Mutating a helical minibinder against a DUF3343 domain-containing protein

The target is a DUF3343 domain-containing protein from a Thermoanaerobacterales bacterium.

Target sequence: MNKNYPHFVITFPSVHHALKFEAVFKKVNTPVSLIPVPREISSSCGVAAKLVYIDLDMGLSVMQENGLEYDAIYKYKEPNKKPELIQNYQEEE

Starting binder sequence: SEIEEALKDINEYIDYLQDEIRSNENIKESYSELQDNLNVHKRLLFKLKEEEGLDEEEREMIDYALDRVESLKEELEKKYEEQQ

A model of the two together, with the target as the first chain:
């Protein structure tokens, strides 16, 4: 499988959250795969989601519309560079 | 290699799951999450096994990890049944 940059890695509070996330994004025909959490990322569970070729604003809209919770979103811009923390999940009041 | 790094990450988390299953006094509350976690890690291992260019050692490491996951799934089921 070809590595593509940039891509996003999303972390979750539990594997159940990751499975729900995967199901929703598959339903909207967005390339998603579950991966082991990379060592440089801190996570509450050992599974993360990788999204390639996605507009972040579109992805965030899908998450919000479907009530998807997550811990954090990281962006991998280039090989051999540290990922950038984009945002942490914020519950709405 | 990427395969060896992924296997190291998976094996470390399998170690965590093993400790959770064996030490958890109220497995019923964690059962669904533990089961899902084991199944997802099984999926990750099968995905690695589909990689082209695996050498024999890598294949053996994946198969060993798969055996560990299956054994833990059996332990989880047994412990769940004992607590009903």
């Amino acid at each position: 499988m070809n590595k593509n940059y940039p891509h996003f890695v999303i972390t979750f509070p539990s594997v159940h959250h990751a499975l729900k996330f995967e199901a929703v994004f598959k339903k909207v025909n967005t390339p998603v795969s579950l991966i082991p959490v990379p060592r440089e990322i801190s996570s509450s569970c050992g599974v993360a989601a990788k999204l390639v070729y996605i507009d972040l604003d579109m992805g965030l809209s899908v998450m919000q519309e479907n009530g998807l919770e997550y811990d954090a979103i990281y962006k991998y811009k280039e090989p051999n560079k540290k990922p950038e923390l984009i945002q942490n999940y914020q519950e709405e009041e | 290699s990427e395969i060896e790094e992924a296997l190291k990450d998976i094996n470390e988390y399998i170690d965590y799951l093993q400790d959770e299953i064996r030490s958890n006094e109220n497995i019923k509350e964690s059962y669904s999450e533990l089961q899902d976690n084991l199944n997802v890690h099984k999926r990750l291992l099968f995905k690695l096994k589909e990689e082209e260019g695996l050498d024999e050692e890598e294949r053996e490491m994946i198969d060993y990890a798969l055996d560990r996951v299956e054994s833990l799934k059996e332990e989880l089921e047994k412990k769940y049944e004992e607590q009903q």

All structures and outcomes here come from computational prediction, and none is a binding measurement.

Trial 1. Glu2Gln/Glu12Lys/Asn37Phe/Lys47Glu lowers predicted affinity, and the binder has no reliable placement. In the starting design, Glu12 forms a salt bridge with target Arg39 and Asn37 rests against target Val15. Lysine probably repels the arginine and phenylalanine may crowd the valine, but the four mutations cannot be separated. The starting design remains the parent sequence.

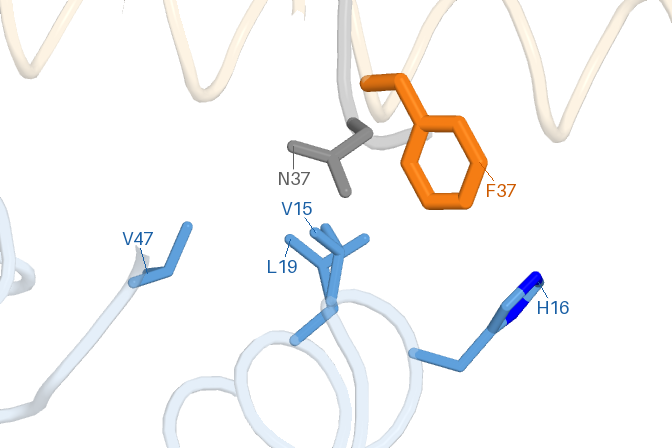
Asn37Phe near target Val15, His16, Leu19 and Val47, with the old side chain gray, the new one orange and target residues blue. In every panel, a dashed line is a polar contact in that particular model; the text goes by what most predictions agree on, which may be fewer bonds.

Trial 2. Lys8Asp comes out behind in the prediction and is dropped. Lys8 lies against target Arg39 despite their like charges, so an acid would seem a better partner. Yet the variant has no dependable binding mode, and the contacts do not explain why.

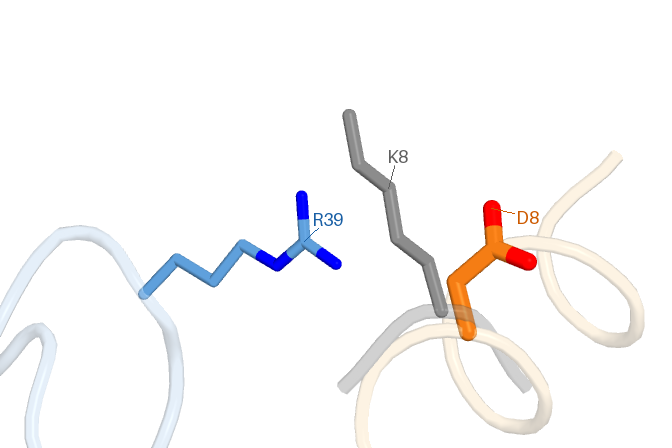
Lys8Asp beside target Arg39.

Trial 3. With Ile10Leu/Glu33Asp/Leu44Ile/Lys47Gly, predicted affinity rises, giving a new parent sequence. Binder Ile44 keeps the leucine's contacts with target Leu34, Ile35 and Pro36 and also reaches Val47, while Leu10 stays on Pro36. Asp33 gives up the glutamate's hydrogen bond to the target Val15 backbone, and Gly47 loses a faint contact. The unchanged binder Asp9 now meets target Val37 and Pro38 and hydrogen-bonds to the Arg39 backbone. A closer fit along this loop may underlie the gain, though no single mutation can be credited.

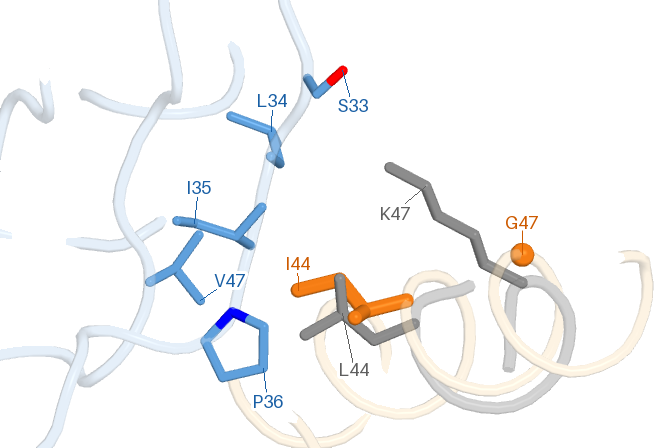
Leu44Ile and Lys47Gly with target Ser33, Leu34, Ile35, Pro36 and Val47.

Trial 4. Glu5Val/Asp33Phe/Val40Ala makes predicted affinity fall sharply, leaving the binder's position uncertain. In the parent sequence, Glu5 pairs with target Arg39, Val40 sits against target Leu19 and Val47, and Asp33 grazes target Val15 and His16. Losing a salt bridge while shrinking a hydrophobic contact is plausibly costly, and the bulky Phe33 may contribute. The mutations are discarded.

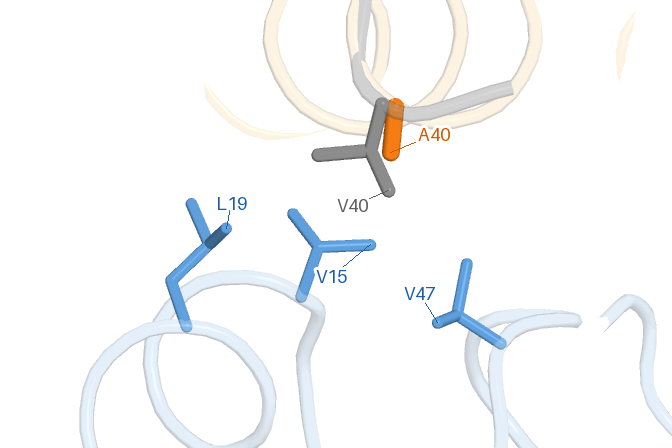
Val40Ala, overlaid on the earlier design's pose, with target Val15, Leu19 and Val47.

Trial 5. Glu4Ser comes out ahead in the prediction and joins the parent sequence. Neither side chain makes a lasting contact with the target, so the interface offers no explanation. Any effect is presumably indirect, perhaps through the start of the binder's first helix.

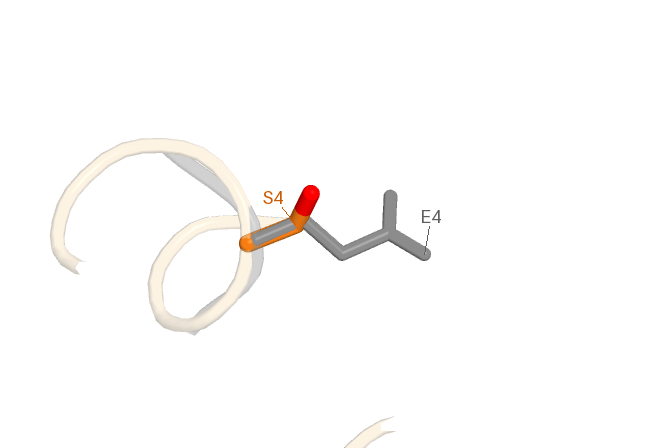
Glu4Ser, with no target residue near enough to draw.

Trial 6. Predicted affinity is lower with Leu10Ala/Glu74Lys, which is not kept. Ala10 still touches target Pro36, and position 74 stays off the interface. Binder Tyr13 shifts its hydrogen bond from the backbone of target Cys45 to that of Gly46, and Asp36 gains target Val15. Binder Asn37 loses its bond to Cys45, and Ile44 loses target Val47. Alanine may cover the proline too thinly, although the distant charge reversal could also matter.

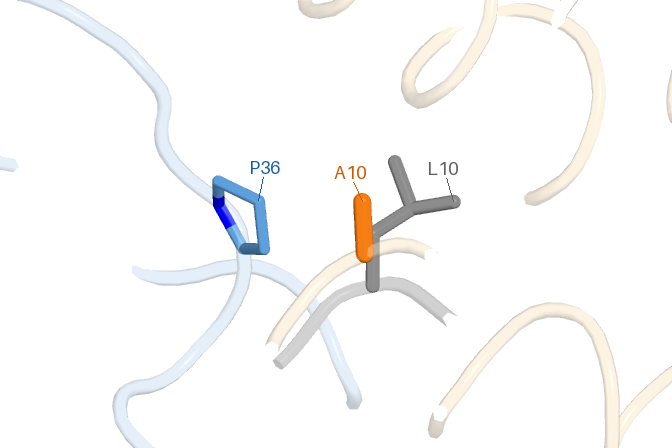
Leu10Ala against target Pro36.

Trial 7. Asp9His causes a large drop in predicted affinity and is rejected, with no credible docked structure. Binder Asp9 lies along target Val37, Pro38 and Arg39, bonding to both the backbone and the charged side chain of the arginine. Histidine is bulkier and lacks the negative charge, so this single mutation suggests that the small acid is an anchor.

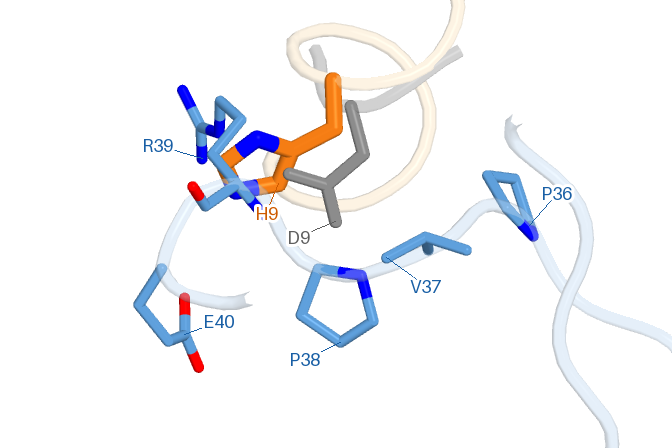
Asp9His, overlaid on the earlier design's pose, with target Pro36 through Glu40.

Trial 8. The modelled interface improves with Asp36Leu, which is carried forward. The aspartate only brushes target Val15, whereas leucine nestles against Val15, His16 and Leu19. This face of the target helix is largely nonpolar, and covering it with a hydrophobic side chain probably accounts for the gain.

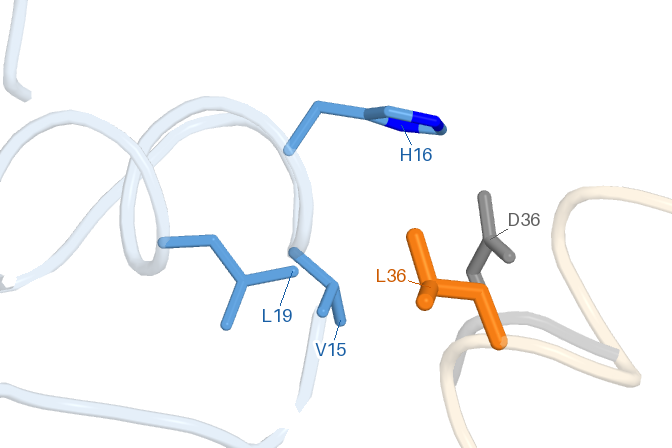
Asp36Leu with target Val15, His16 and Leu19.

Trial 9. Glu5Gln/Ala6Asp/Leu10Ile/Leu36Val comes out far behind in the prediction, with no settled binding mode. The set removes the charge that pairs binder Glu5 with target Arg39, puts an acid near target Pro36, and reshapes the side chain covering that proline. It also shortens the leucine that spans target Val15, His16 and Leu19. Any of these could hurt, and the parent sequence stands.

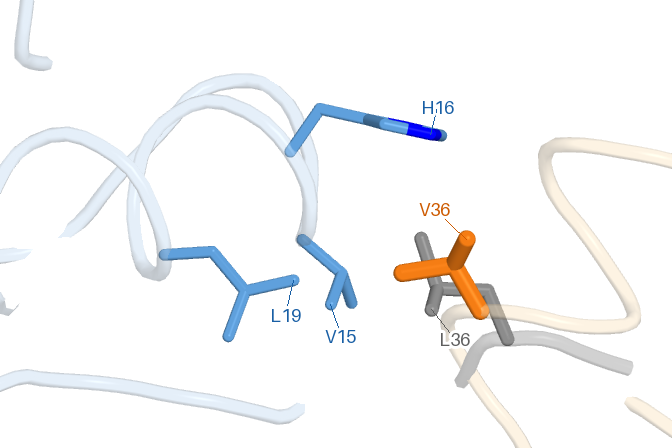
Leu36Val with target Val15, His16 and Leu19.

Trial 10. Predicted affinity is much lower with His41Gln, so the histidine stays. It only skims target Cys45, Gly46 and Val47, and glutamine retains just the touch on Val47. However, binder Tyr13 and Asn37 both lose hydrogen bonds to the Cys45 backbone, and Asp9 loses target Val37. The ring may hold neighboring contacts in register, mattering more than its own light contacts suggest.

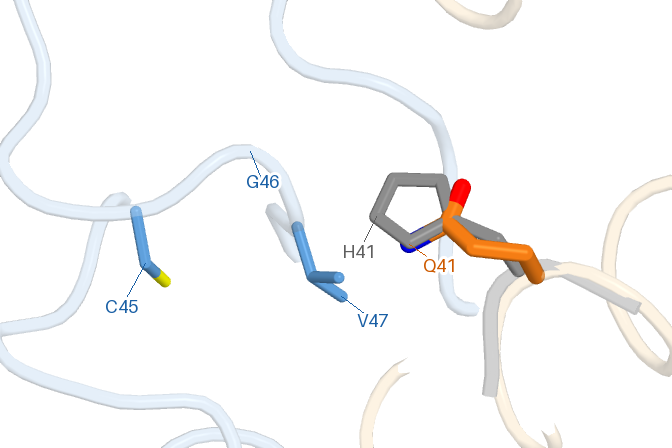
His41Gln near target Cys45, Gly46 and Val47.

Trial 11. Tyr13Ile leaves predicted affinity about the same and is not adopted. Tyrosine contacts target Cys45 and Gly46 and hydrogen-bonds to the Cys45 backbone, while isoleucine rests on Pro36 and Gly46. Binder Asn37 also loses its bond to Cys45, and Ile44 loses target Val47. The new nonpolar contact may offset these losses.

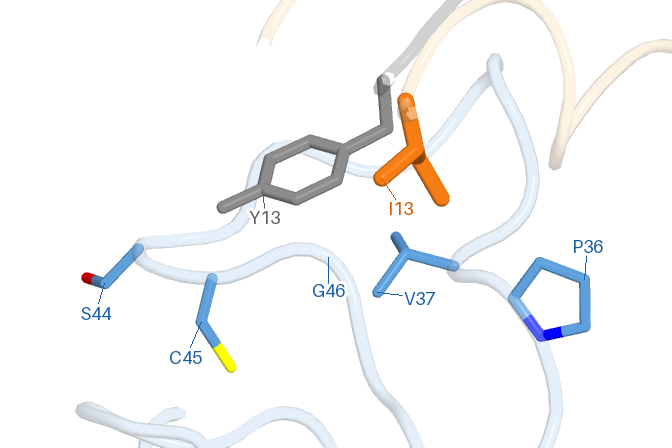
Tyr13Ile with target Pro36, Val37, Ser44, Cys45 and Gly46.

Trial 12. Tyr13Val/Lys78Ala raises predicted affinity and becomes the parent sequence. Val13 touches only target Gly46, and the hydrogen bonds from binder positions 13 and 37 to target Cys45 disappear. Binder His41 now presses against target Pro36 and Val47, while Asp9 trades packing against Val37 and Arg39 for Pro36. The smaller valine may let the histidine settle closer, but Lys78Ala, although away from the target, cannot be ruled out.

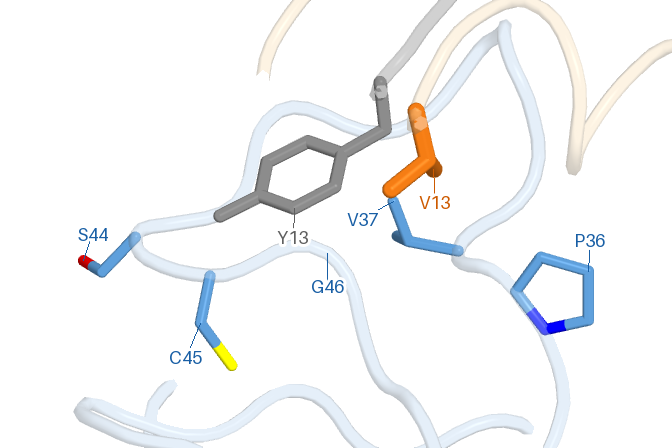
Tyr13Val with target Pro36, Val37, Ser44, Cys45 and Gly46.

Trial 13. Under Tyr16Phe/Asp33Asn/Ile44Leu the modelled interface deteriorates, and the set is dropped. Binder positions 16 and 33 keep their light contacts with target Ser44 and His16, respectively, and Leu44 meets the same target Leu34, Ile35 and Pro36 as isoleucine. Binder Asn37 even regains its bond to target Cys45. These contacts leave the decline unexplained.

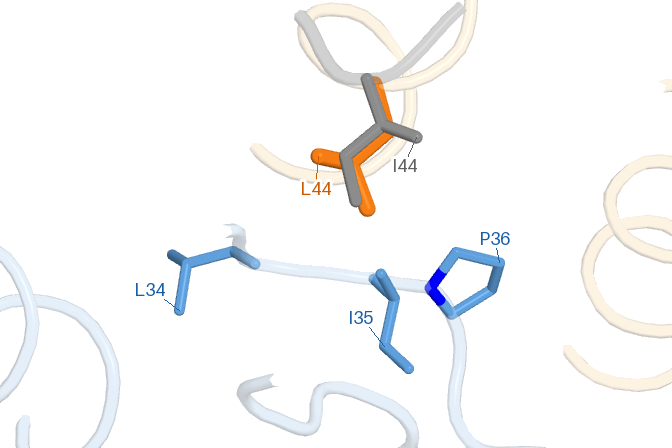
Ile44Leu against target Leu34, Ile35 and Pro36.

Trial 14. Predicted affinity is higher with Lys8Asp/Leu48Tyr/Tyr64Arg, and all three are kept. Asp8 preserves the contact with target Arg39 and adds a salt bridge. Tyr48 just reaches target Pro36, and Arg64 lies off the interface. Binder Asp9 loses Pro36, and His41 loses target Val47. The charge pair is an appealing explanation, but Lys8Asp alone came out behind in trial 2, so either the background or the accompanying mutations appear to matter.

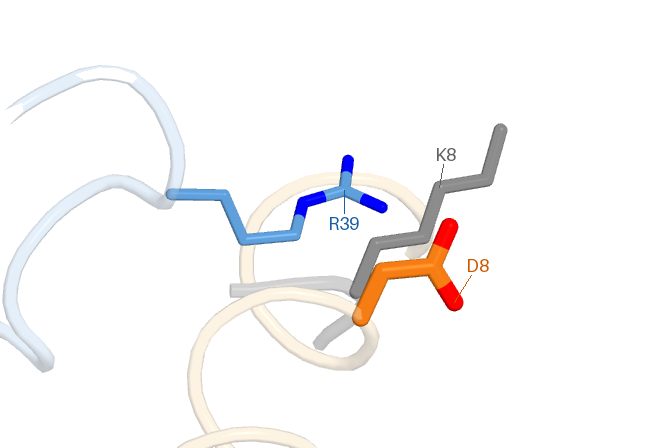
Lys8Asp beside target Arg39.

Trial 15. Predicted affinity falls with Leu10Ile, and leucine is retained. Both side chains lie on target Pro36, and binder Asp9 regains that proline, so lost contacts are not the evident cause. Isoleucine branches next to the backbone, which may suit the helix or the proline's surface less well.

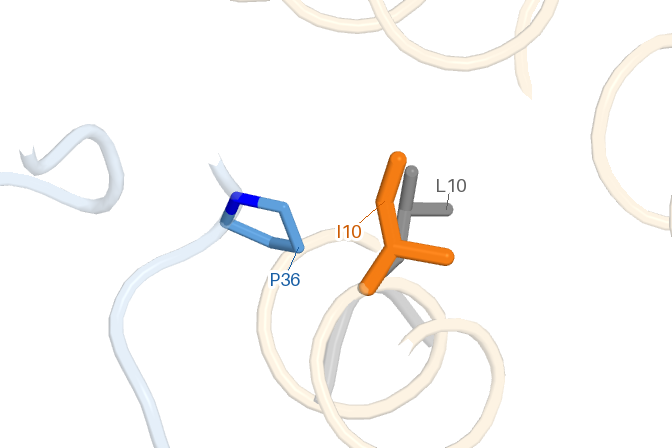
Leu10Ile against target Pro36.

Trial 16. Leu10Met/Asp33Glu/Glu58His comes out level in the prediction, leaving the parent sequence unchanged. Met10 covers target Pro36 as leucine does. Glu33 exchanges the aspartate's hydrogen bond to target His16 for one to the Val15 backbone, lying against Ser14 and Val15. His58 is remote from the target. Binder Asp9 and Val13 gain target Pro36 and His41 regains target Val47, without a net predicted benefit.

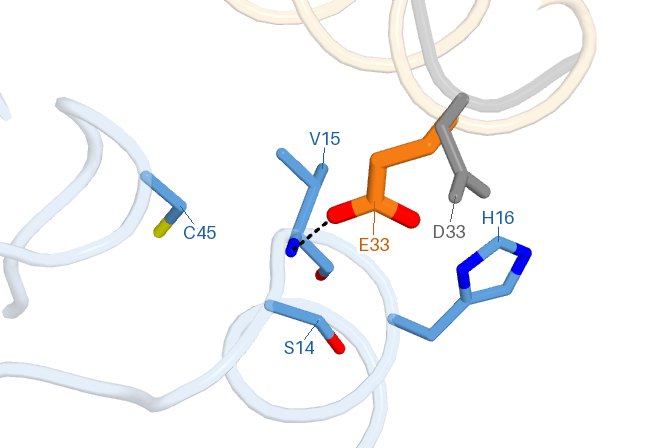
Asp33Glu with target Ser14, Val15, His16 and Cys45.

Trial 17. The modelled interface deteriorates severely with Glu5Arg/Glu12Lys/Ile44Arg, and the binder cannot be placed reliably. Binder Glu5 and Glu12 both lie near target Arg39, where positive charges would probably be repelled. Arg44 would bring another charge onto the nonpolar target Leu34, Ile35 and Pro36. Their separate costs are unknown, and none is kept.

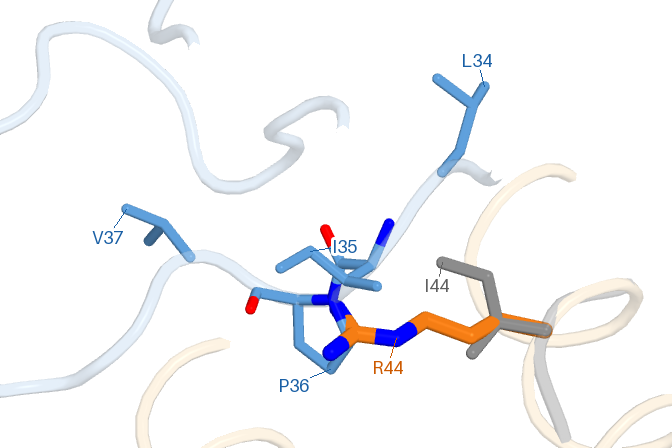
Ile44Arg, overlaid on the earlier design's pose, with target Leu34, Ile35, Pro36 and Val37.

Trial 18. With Asp33Glu/Phe46Leu, predicted affinity holds steady, so the parent sequence stays. Glutamate here keeps the hydrogen bond to target His16, and neither residue at binder position 46 has a persistent target contact. Binder His41 loses its packing against target Gly46, at no evident overall cost.

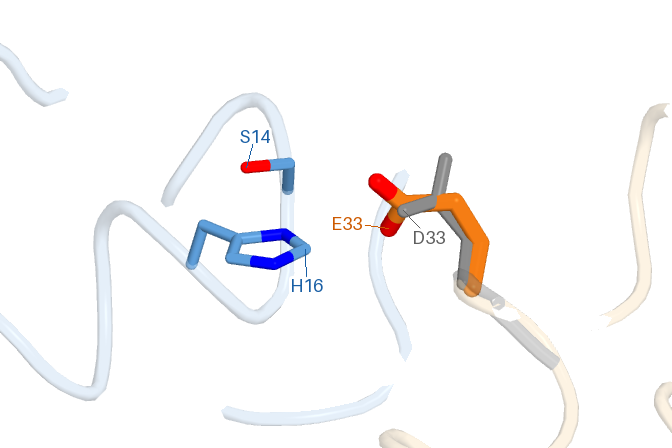
Asp33Glu with target Ser14 and His16.

Trial 19. Asp33Glu alone makes no clear difference to predicted affinity and is not taken up. The hydrogen bond to target His16 gives way to glancing contacts with Ser14, Val15 and His16. This position seems to accept either acid, and that bond appears dispensable.

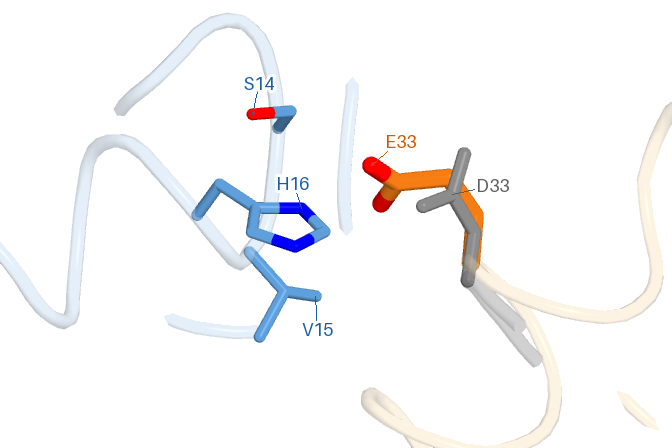
Asp33Glu with target Ser14, Val15 and His16.

The best design is the one from trial 14, which has a confidently modelled interface and comes out far ahead of the start in the prediction. It carries Glu4Ser/Lys8Asp/Ile10Leu/Tyr13Val/Glu33Asp/Asp36Leu/Leu44Ile/Lys47Gly/Leu48Tyr/Tyr64Arg/Lys78Ala.

Final binder sequence: SEISEALDDLNEVIDYLQDEIRSNENIKESYSDLQLNLNVHKRILFGYKEEEGLDEEEREMIDRALDRVESLKEELEAKYEEQQ

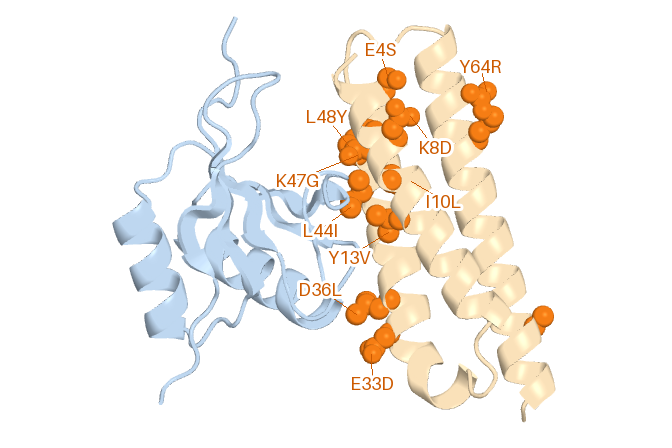
The whole final complex, with the target pale blue, the binder pale orange and side chains that differ from the start as orange spheres.

On the binder's first helix, the predictions favor acids around target Arg39. Asp9 has the clearest support, with Glu12 alongside and Asp8 favorable only in a later combination. Target Pro36 prefers leucine at binder position 10, with methionine tolerated in combination, and a compact valine at 13 suffices against target Gly46.

On the second helix, they favor hydrophobic cover: Leu36 and Val40 over target Val15 and Leu19, and Ile44 over target Leu34, Ile35 and Pro36. Binder His41 is worth preserving, as it ends up against Pro36 and hydrogen-bonded to the target Gly46 backbone. Binder Asn37 rests on target Val15, Arg43 pairs with target Glu22, and position 33 takes either acid.

The predictions argue most directly against histidine at binder position 9, isoleucine at 10, aspartate at 36 and glutamine at 41. On the weaker evidence of combined mutations, they also disfavor adding positive charge near target Arg39, shrinking the hydrophobic side chains at 10, 36 and 40, and placing a charge at 44.